Q: The target is a DUF4325 domain-containing protein from Clostridium, with this sequence: MKIINLGKCKKSESKVLSGRDVGIKWRKNFELNKIDNLDDEIEIIVPDDLYSINISFFLGLFGDSVRALGAEGFKNKYKFKCDDFLKKNIDKYIDKALRTSDILKG

The starting antibody Fv, numbered sequentially along each chain, is: VH: DVHLQESGPGLVKPSQSLSLTCYVTGYSISRGGRYTWIRQFPGNKLEWMGYIYPAGSTGYNPSLKNRISITRDTSKNQFFLKLNSVTAEDTASYYCAARVYLGNSYPDYWGQGTTLTVSS VL: QIVLTQSPAIMSASPGEKVTLTCSASSTIDSKGLYWYQQKPGSSPKLWIYSTSKLASGVPARFSGSGSGTSYSLTISSLEAEDGASYFCHQVYGDVFTFGGGTKLEIK

Here is the predicted structure of the unmutated complex.
């Protein structure tokens, strides 16, 4: 099981992860496009001193994974270790990512 | 029951374009998954051609990059291959495949394949 | 792109023998992206082993997979007549997915 710690993404005293462009930057650094092709589970650690993950940051980092894997596949692959409040928000963000992709035509 | 079926012309003249359709039943493409085209040459060598995710992002074999296009139509539950400027070297059996999520398993489904001949 | 080399191209063995098929990668790959496919004549390939060592649904327990880095193998502990097929390794780790050239396993 691969482990990714979101503590790497925060500024030193910030308690919030925010910014779509920051999320996109860290998606590249973590190589999530490659990880999404692999069959392993990924543990996502949210450090205790981080109390909020902004929707823009989530969509920048994980939005493409949600759209590639679907809600079911994303939840099966990405295991978030965080409090229930953050888990509830993550579930809402997953739904949001899928709604913005409903009408992608080839 | 997830099922994939290829459909295409069987015979194509050199320099023309190959167009194939993969019909997917038993699973909605919009749920997720990776949808892939693979071909197998007369000597049994397999070649990965490319994939598409439901949101439209693609990955292509660089040897085909200038000639290949993979698209999908989630409302019809189909995905497509277009290969331009074909030659005799493109004669092969063409498969569509999907890797999808069913419960806590991640099975892999292949169509039966369709043979395409590029006649001189 | 990552080249997968399978040798020999053709292998013969008798029922009851232990058979090992090999797959060599041109550079290190993540073992969770290494697959094996079985193909019988007239049929499409079937996923046989995924993530190097995990058996796909319905695959007999006599099959196993192992490996890491650049060296991978598929082993049949006691060959059965029905195991005659072509076996291909496949990797989904690199930017470009690739197949090995295959090994045709013939039953004597």
């Amino acid at each position: 099981m691969k482990i990714i710690n979101l503590g790497k993404c925060k500024k030193s005293e910030s308690k919030v992860l925010s910014g779509r462009d920051v999320g996109i930057k860290w998606r590249k650094n973590f190589e999530l496009n490659k990880i999404d092709n692999l069959d392993d589970e990924i543990e996502i650690i949210v450090p205790d001193d981080l109390y909020s993950i902004n929707i823009s940051f989530f969509l920048g980092l994980f939005g493409d994974s949600v759209r590639a894997l679907g809600a079911e596949g994303f939840k099966n692959k990405y295991k978030f270790k965080c409090d229930d409040f953050l888990k509830k928000n993550i579930d809402k963000y997953i739904d949001k990512a899928l709604r913005t992709s409903d009408i992608l035509k080839g | 029951d997830v099922h994939l079926q290829e459909s295409g012309p069987g015979l194509v003249k050199p320099s023309q374009s190959l167009s194939l359709t993969c019909y997917v039943t038993g699973y909605s493409i919009s749920r997720g998954g990776r949808y892939t085209w693979i071909r197998q040459f007369p000597g049994n060598k397999l070649e990965w051609m490319g994939y598409i995710y439901p949101a439209g992002s693609t990955g292509y074999n660089p040897s085909l990059k200038n000639r290949i296009s993979i698209t999908r139509d989630t409302s019809k539950n189909q995905f497509f291959l277009k290969l331009n400027s074909v030659t005799a070297e493109d004669t092969a059996s063409y498969y569509c495949a999907a890797r999808v999520y069913l419960g806590n398993s991640y099975p892999d489904y292949w169509g039966q394949g369709t043979t395409l001949t590029v006649s001189s | 792109q990552i080249v997968l080399t399978q040798s020999p191209a053709i292998m013969s063995a008798s029922p009851g023998e232990k058979v090992t098929l090999t797959c060599s990668a041109s550079s290190t790959i993540d073992s969770k992206g290494l697959y094996w496919y079985q193909q019988k004549p007239g049929s499409s390939p079937k996923l046989w082993i995924y993530s190097t060592s995990k058996l796909a649904s319905g695959v007999p327990a006599r099959f196993s997979g192992s490996g890491s880095g650049t060296s991978y193998s598929l082993t049949i502990s006691s060959l059965e007549a029905e195991d005659g097929a072509s076996y291909f390794c496949h990797q989904v780790y690199g930017d470009v997915f690739t197949f090995g050239g295959g090994t045709k396993l013939e039953i004597k």

A: All structures and effects on binding here are model predictions, and none has been measured.

Q: What does VL F97Y do?

A: It comes out behind in the prediction. Phe97 in CDR-L3 rests against the target's Asn37, and tyrosine makes a hydrogen bond there instead. That bond may not repay the cost of taking a hydroxyl out of water. Phenylalanine stays.

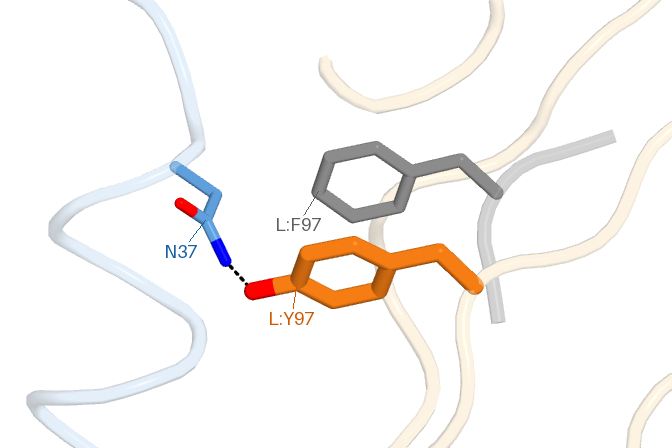
VL F97Y beside target Asn37, with the old side chain gray, the new one orange and the target blue. Each close-up shows one of several predicted models, with close polar atoms joined by dashes; the discussion ignores those that don't recur across predictions.

Q: What about VH G32S?

A: It ranks about level with the baseline and is not kept. Gly32 in CDR-H1 grazes the target's Ala68, Leu69 and Gly70, while serine grazes Leu69 and Gly73. Neighboring VH Gly33 loses its backbone hydrogen bond to target Ala68, at no evident cost.

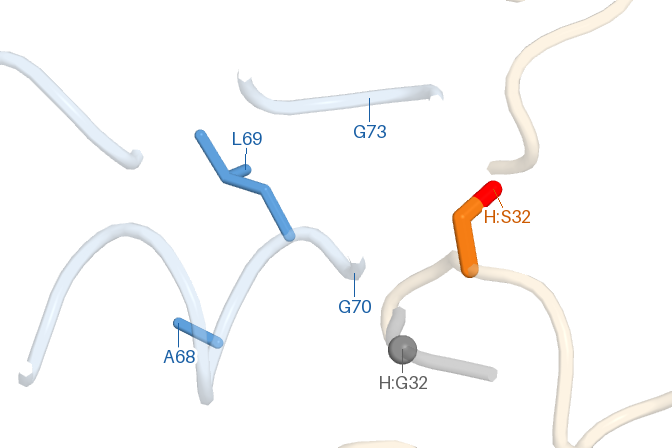
VH G32S with target Ala68, Leu69, Gly70 and Gly73.

Q: How does VH R99L + VL K32Y fare?

A: It is far less likely to bind, by the model, which cannot place it reliably on the target. In the baseline, VH Arg99 in CDR-H3 forms a salt bridge with target Asp39, and VL Lys32 in CDR-L1 lies against Asp40. Removing positive charge opposite this acidic loop is a plausible cause, though the two mutations cannot be judged separately.

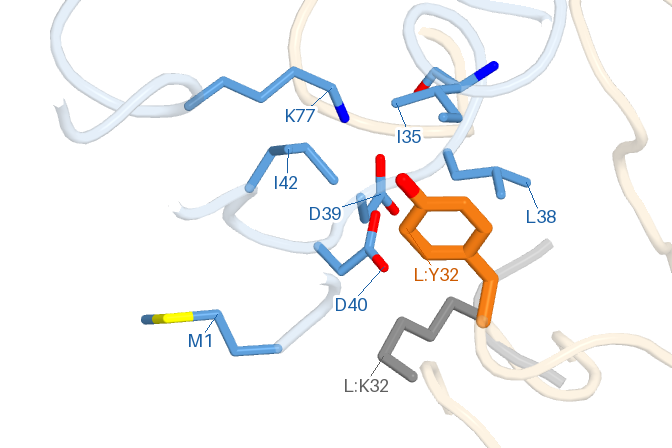
VL K32Y, laid onto the baseline pose, near target Leu38, Asp39 and Asp40.

Q: And VH Y53G?

A: This ranks far lower, again without a dependable pose. Tyr53 in CDR-H2 hydrogen-bonds to the target's Asn37 and leans on Ala68, linking two helical segments. Glycine has neither ring nor hydroxyl, so it probably removes an anchor.

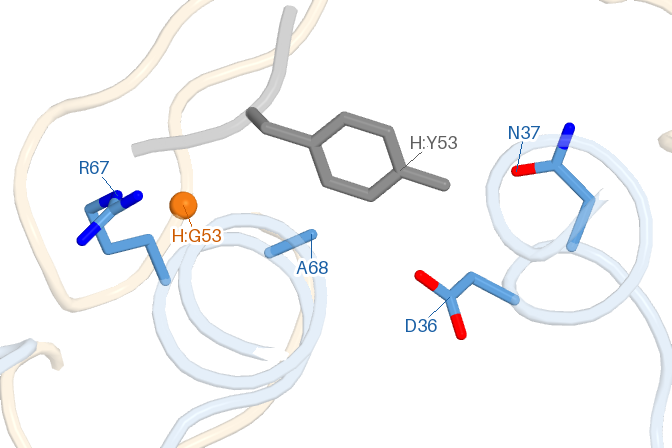
VH Y53G with target Asp36, Asn37, Arg67 and Ala68.

Q: What happens with VH S57R?

A: It comes out ahead in the prediction and becomes the baseline. Ser57 in CDR-H2 has no consistent contact, whereas arginine reaches the target's Asp36 for a salt bridge and lies along Asn33, hydrogen-bonding to it. These gains apparently outweigh repulsion from nearby target Arg27. Elsewhere, VH Arg34 bonds to the target's Asn37 backbone and VH Pro54 meets Ile103, while VL Asp30 leaves Leu38.

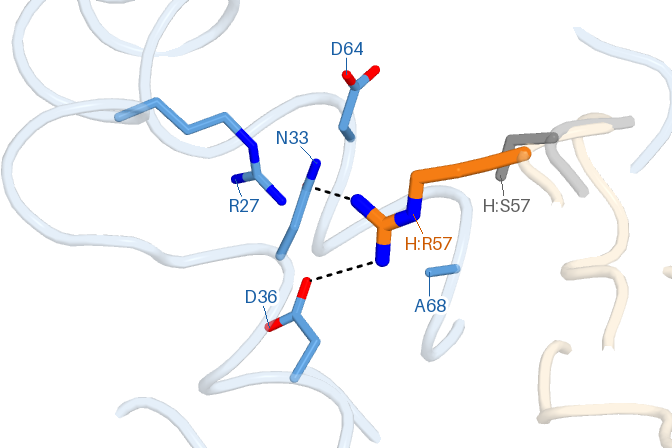
VH S57R with target Arg27, Asn33, Asp36, Asp64 and Ala68.

Q: What is the effect of VL D95E?

A: The prediction hardly moves, so aspartate stays. Asp95 in CDR-L3 only brushes the target's Lys34, and the longer glutamate finds no lasting partner. VH Pro54 also slips off target Ile103. Both contacts seem marginal.

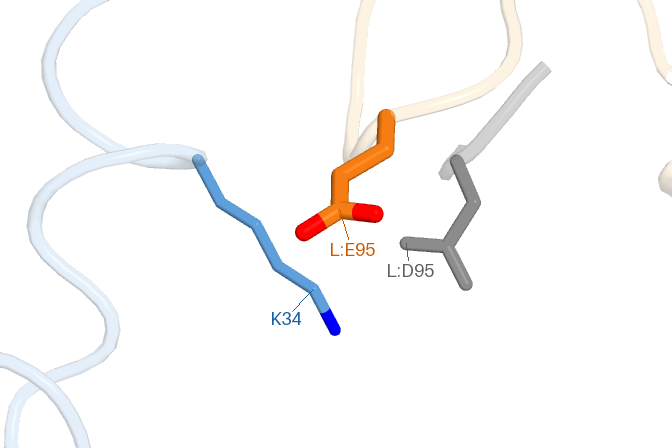
VL D95E near target Lys34.

Q: How about VH N104Q?

A: It is computed to be roughly neutral and is set aside. Asn104 in CDR-H3 skims target Asn76, and glutamine gives up that touch, so this position appears peripheral. The contact between VH Pro54 and target Ile103 disappears again.

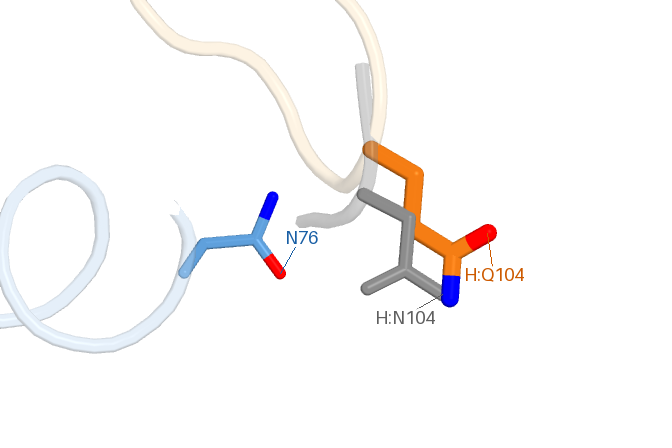
VH N104Q near target Asn76.

Q: Where does VH Y101L land?

A: About even with the baseline in the prediction. Tyr101 in CDR-H3 covers the target's Gly73 and Asn76, while leucine settles against Glu72 on the same helix, perhaps an even trade. VH Pro54 loses target Ile103 here too.

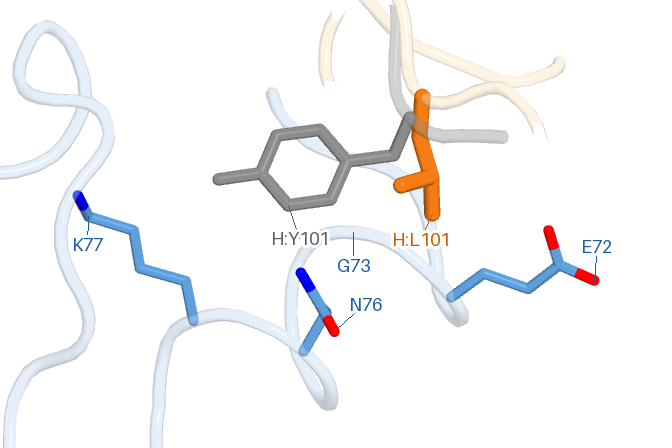
VH Y101L with target Glu72, Gly73, Asn76 and Lys77.

Q: And VH Y101Q?

A: Its rank is also essentially unchanged. Glutamine keeps the contact with target Asn76 but not Gly73, and the links from VH Gly33 and Pro54 to target Ala68 and Ile103 lapse. Since aromatic, aliphatic and polar side chains fare alike, the position seems permissive. Tyrosine is retained.

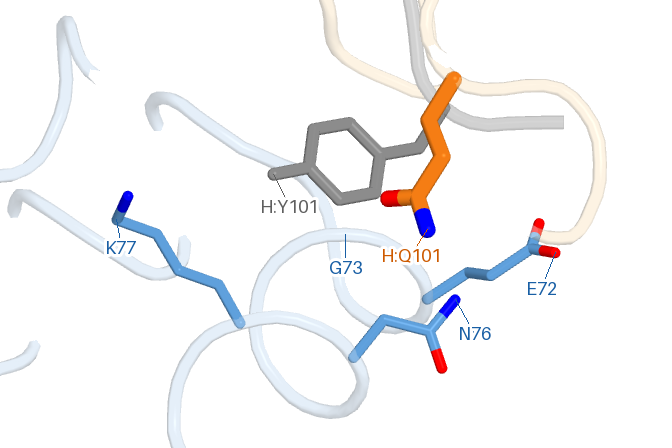
VH Y101Q with target Glu72, Gly73, Asn76 and Lys77.

Q: What does VH Y53G do with VH Arg57 present?

A: It falls far behind in the prediction. Glycine loses the tyrosine's hold on target Asn37 and Ala68, and the pose shifts. VH Arg57 gains a salt bridge with target Asp64, and VH Arg34 trades its bond to Asn37's backbone for one to the side chain. VH Gly33 and Pro54 lose target Ala68 and Ile103. The arginines apparently cannot make up for the tyrosine.

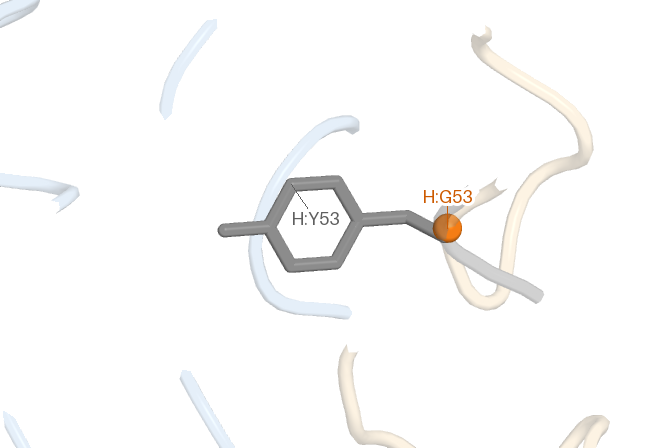
VH Y53G, with the old binder laid onto the new pose and no target residue close enough to draw.

Q: What comes of VH T58L?

A: It ranks higher and is carried forward. Neither threonine nor leucine at this CDR-H2 position makes steady contact with the target, so the cause is unclear. The effect may be indirect: adjacent VH Arg57 gains a hydrogen bond to the target's Asp64 backbone, although VH Pro54 parts from Ile103.

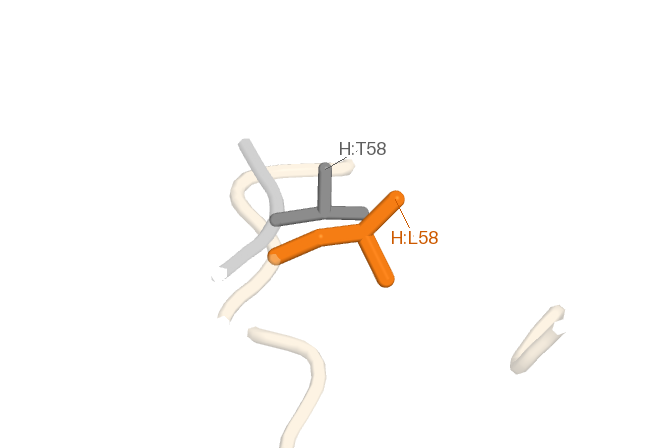
VH T58L, with no target residue close enough to draw.

Q: How does VH A55L + R57S turn out?

A: The pair is computed to be strongly unfavorable. Ala55 in CDR-H2 sits against target Arg67 and Ile103; leucine keeps Arg67, swaps Ile103 for Ser101 and adds a backbone hydrogen bond with Lys105. Serine forfeits Arg57's links to target Asn33, Asp36 and Asp64. VH Arg34 and Tyr53 also lose their bonds to the target backbone at Asn37 and Asp36. Undoing the earlier S57R gain probably contributes, but leucine's share is unknown.

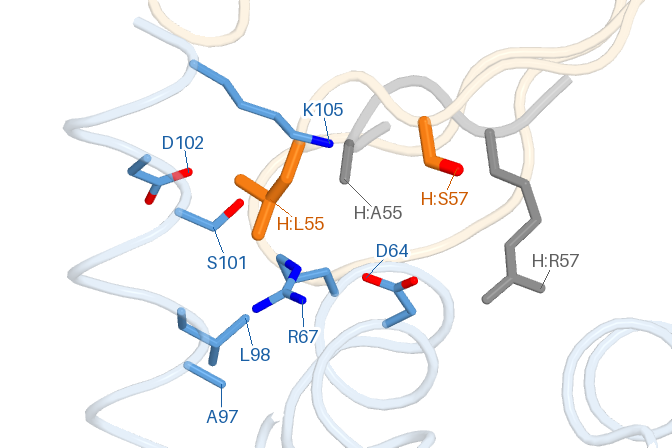
VH A55L + R57S with target Asp64, Arg67, Ser101 and Lys105 among the residues drawn.

Q: What about VH Y51E + Y106R?

A: By the model, this mutant is much less likely to bind. In CDR-H2, glutamate loses Tyr51's faint touch on target Asn37. In CDR-H3, arginine replaces Tyr106's packing against target Asp39 with a salt bridge. VL Val92 gains contact with Asn37, but VH Gly33, Arg34 and Tyr53 lose their hydrogen bonds to the target backbone. Either tyrosine may help support the binding loops, and the new charge pair evidently does not compensate.

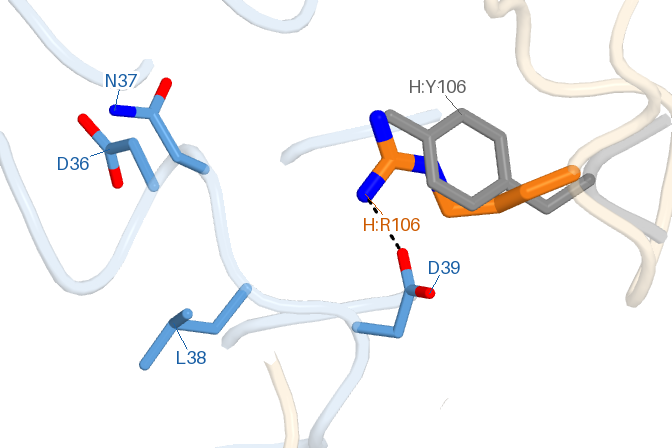
VH Y106R with target Asp36, Asn37, Leu38 and Asp39.

Q: And VH P54A?

A: The prediction puts it ahead, making it the new baseline. Pro54 in CDR-H2 lightly touches target Ala68, and alanine lightly touches both Arg67 and Ala68. VL Lys32 also gains contact with target Leu38. Such small changes explain little; removing proline's backbone constraint may let the loop settle better.

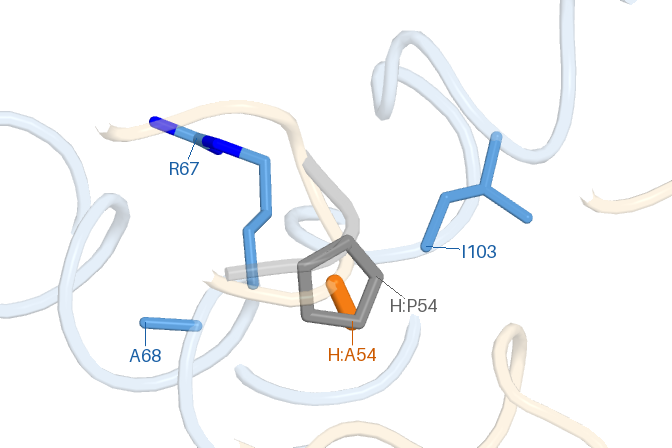
VH P54A with target Arg67, Ala68 and Ile103.

Q: What does VH G103S do?

A: It ranks about the same, and glycine stays. Gly103 in CDR-H3 uses its backbone to hydrogen-bond with the target's Glu72 and Asn76, and serine maintains neither bond. They may be worth little because water can replace them.

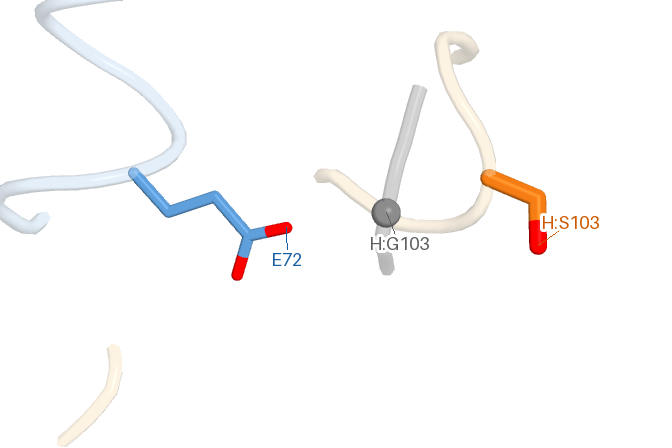
VH G103S near target Glu72.

Q: How does VH S30L + VL K32S fare?

A: This mutant is more likely to bind, by the model, and both mutations are kept. In CDR-H1, VH Ser30 has no stable contact, while leucine makes a hydrophobic one with target Ile103. VL Lys32 lies against target Leu38 and Asp40, forming a salt bridge with the latter; serine stays against Asp40 with a hydrogen bond.

VL Asp30 regains target Leu38 but comes near the like charge of Asp40. VL Ser51 and Lys54 lose their links to Asp40, and VL Gly94 its bond to Asn37. The hydrophobic contact may outweigh these losses, but neither mutation is tested alone.

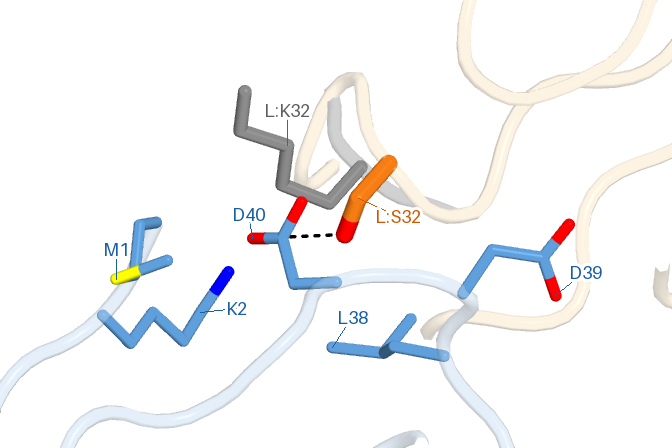
VL K32S with target Met1, Lys2, Leu38, Asp39 and Asp40.

Q: What happens with VH G32P + VL S32T?

A: It ranks far lower and is dropped. Proline presses on target Leu69 and Gly70, which VH Gly32 only grazes, and threonine touches Asp40 without VL Ser32's hydrogen bond. VH Arg31 loses its salt bridge with target Glu72, and VH Gly33 and Arg57 lose their bonds to the target backbone at Ala68 and Asp64. Rigid proline may distort CDR-H1 where serine was tolerated, though threonine could also contribute.

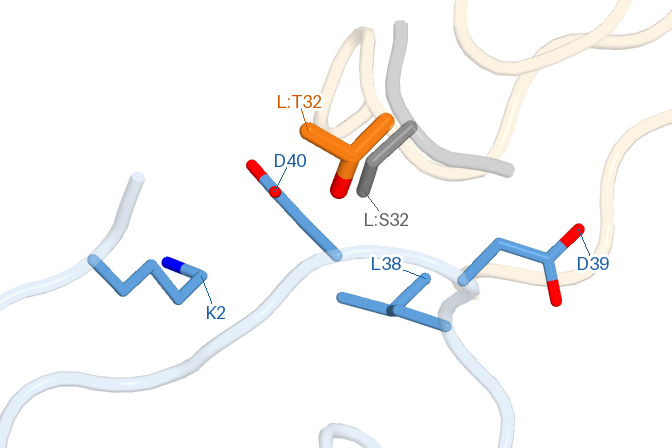
VL S32T with target Lys2, Leu38, Asp39 and Asp40.

Q: Which design is best overall?

A: The one carrying VH S30L + P54A + S57R + T58L and VL K32S. It ranks far higher than the start, with a confidently predicted interface. Its sequence is: VH: DVHLQESGPGLVKPSQSLSLTCYVTGYSILRGGRYTWIRQFPGNKLEWMGYIYAAGRLGYNPSLKNRISITRDTSKNQFFLKLNSVTAEDTASYYCAARVYLGNSYPDYWGQGTTLTVSS VL: QIVLTQSPAIMSASPGEKVTLTCSASSTIDSSGLYWYQQKPGSSPKLWIYSTSKLASGVPARFSGSGSGTSYSLTISSLEAEDGASYFCHQVYGDVFTFGGGTKLEIK

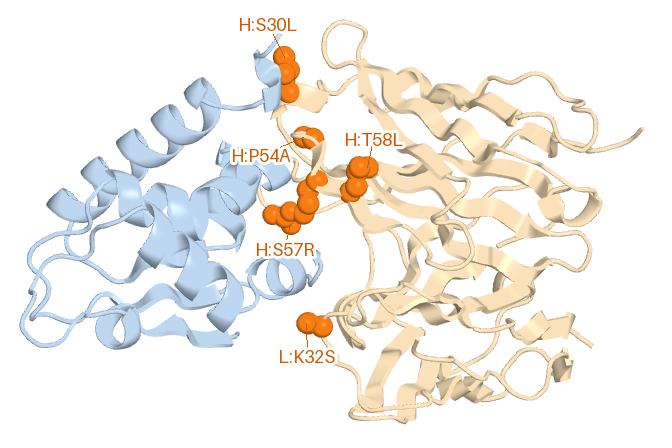
The final complex, with the target pale blue, the binder pale orange and side chains that differ from the start as orange spheres.

Q: What does this target want from a binder?

A: The predictions most clearly favor tyrosine at VH 53, spanning the target's Asn37 and Ala68, and a long, positive arginine at VH 57, reaching Asn33, Asp36 and Asp64. Against target Asn37, VL 97 does better as phenylalanine than as tyrosine. Alanine at VH 54 and leucine at VH 58 are also favored, perhaps through loop shape.

Less certain, because they change only in pairs, are VH Arg99 and Tyr106 at target Asp39, and hydrophobic VH Leu30 at Ile103 together with small, polar VL Ser32 at Asp40. VH Arg31 pairs with target Glu72 but is never mutated. VH 101, 103 and 104 and VL 95 tolerate the substitutions tried.

The predictions argue against stripping VH Tyr53, and against the pairs that remove VH Arg57 or Arg99, replace VH Tyr51 and Tyr106 with charges, or put proline at VH 32. A new hydrogen bond or salt bridge does not by itself ensure better predicted binding.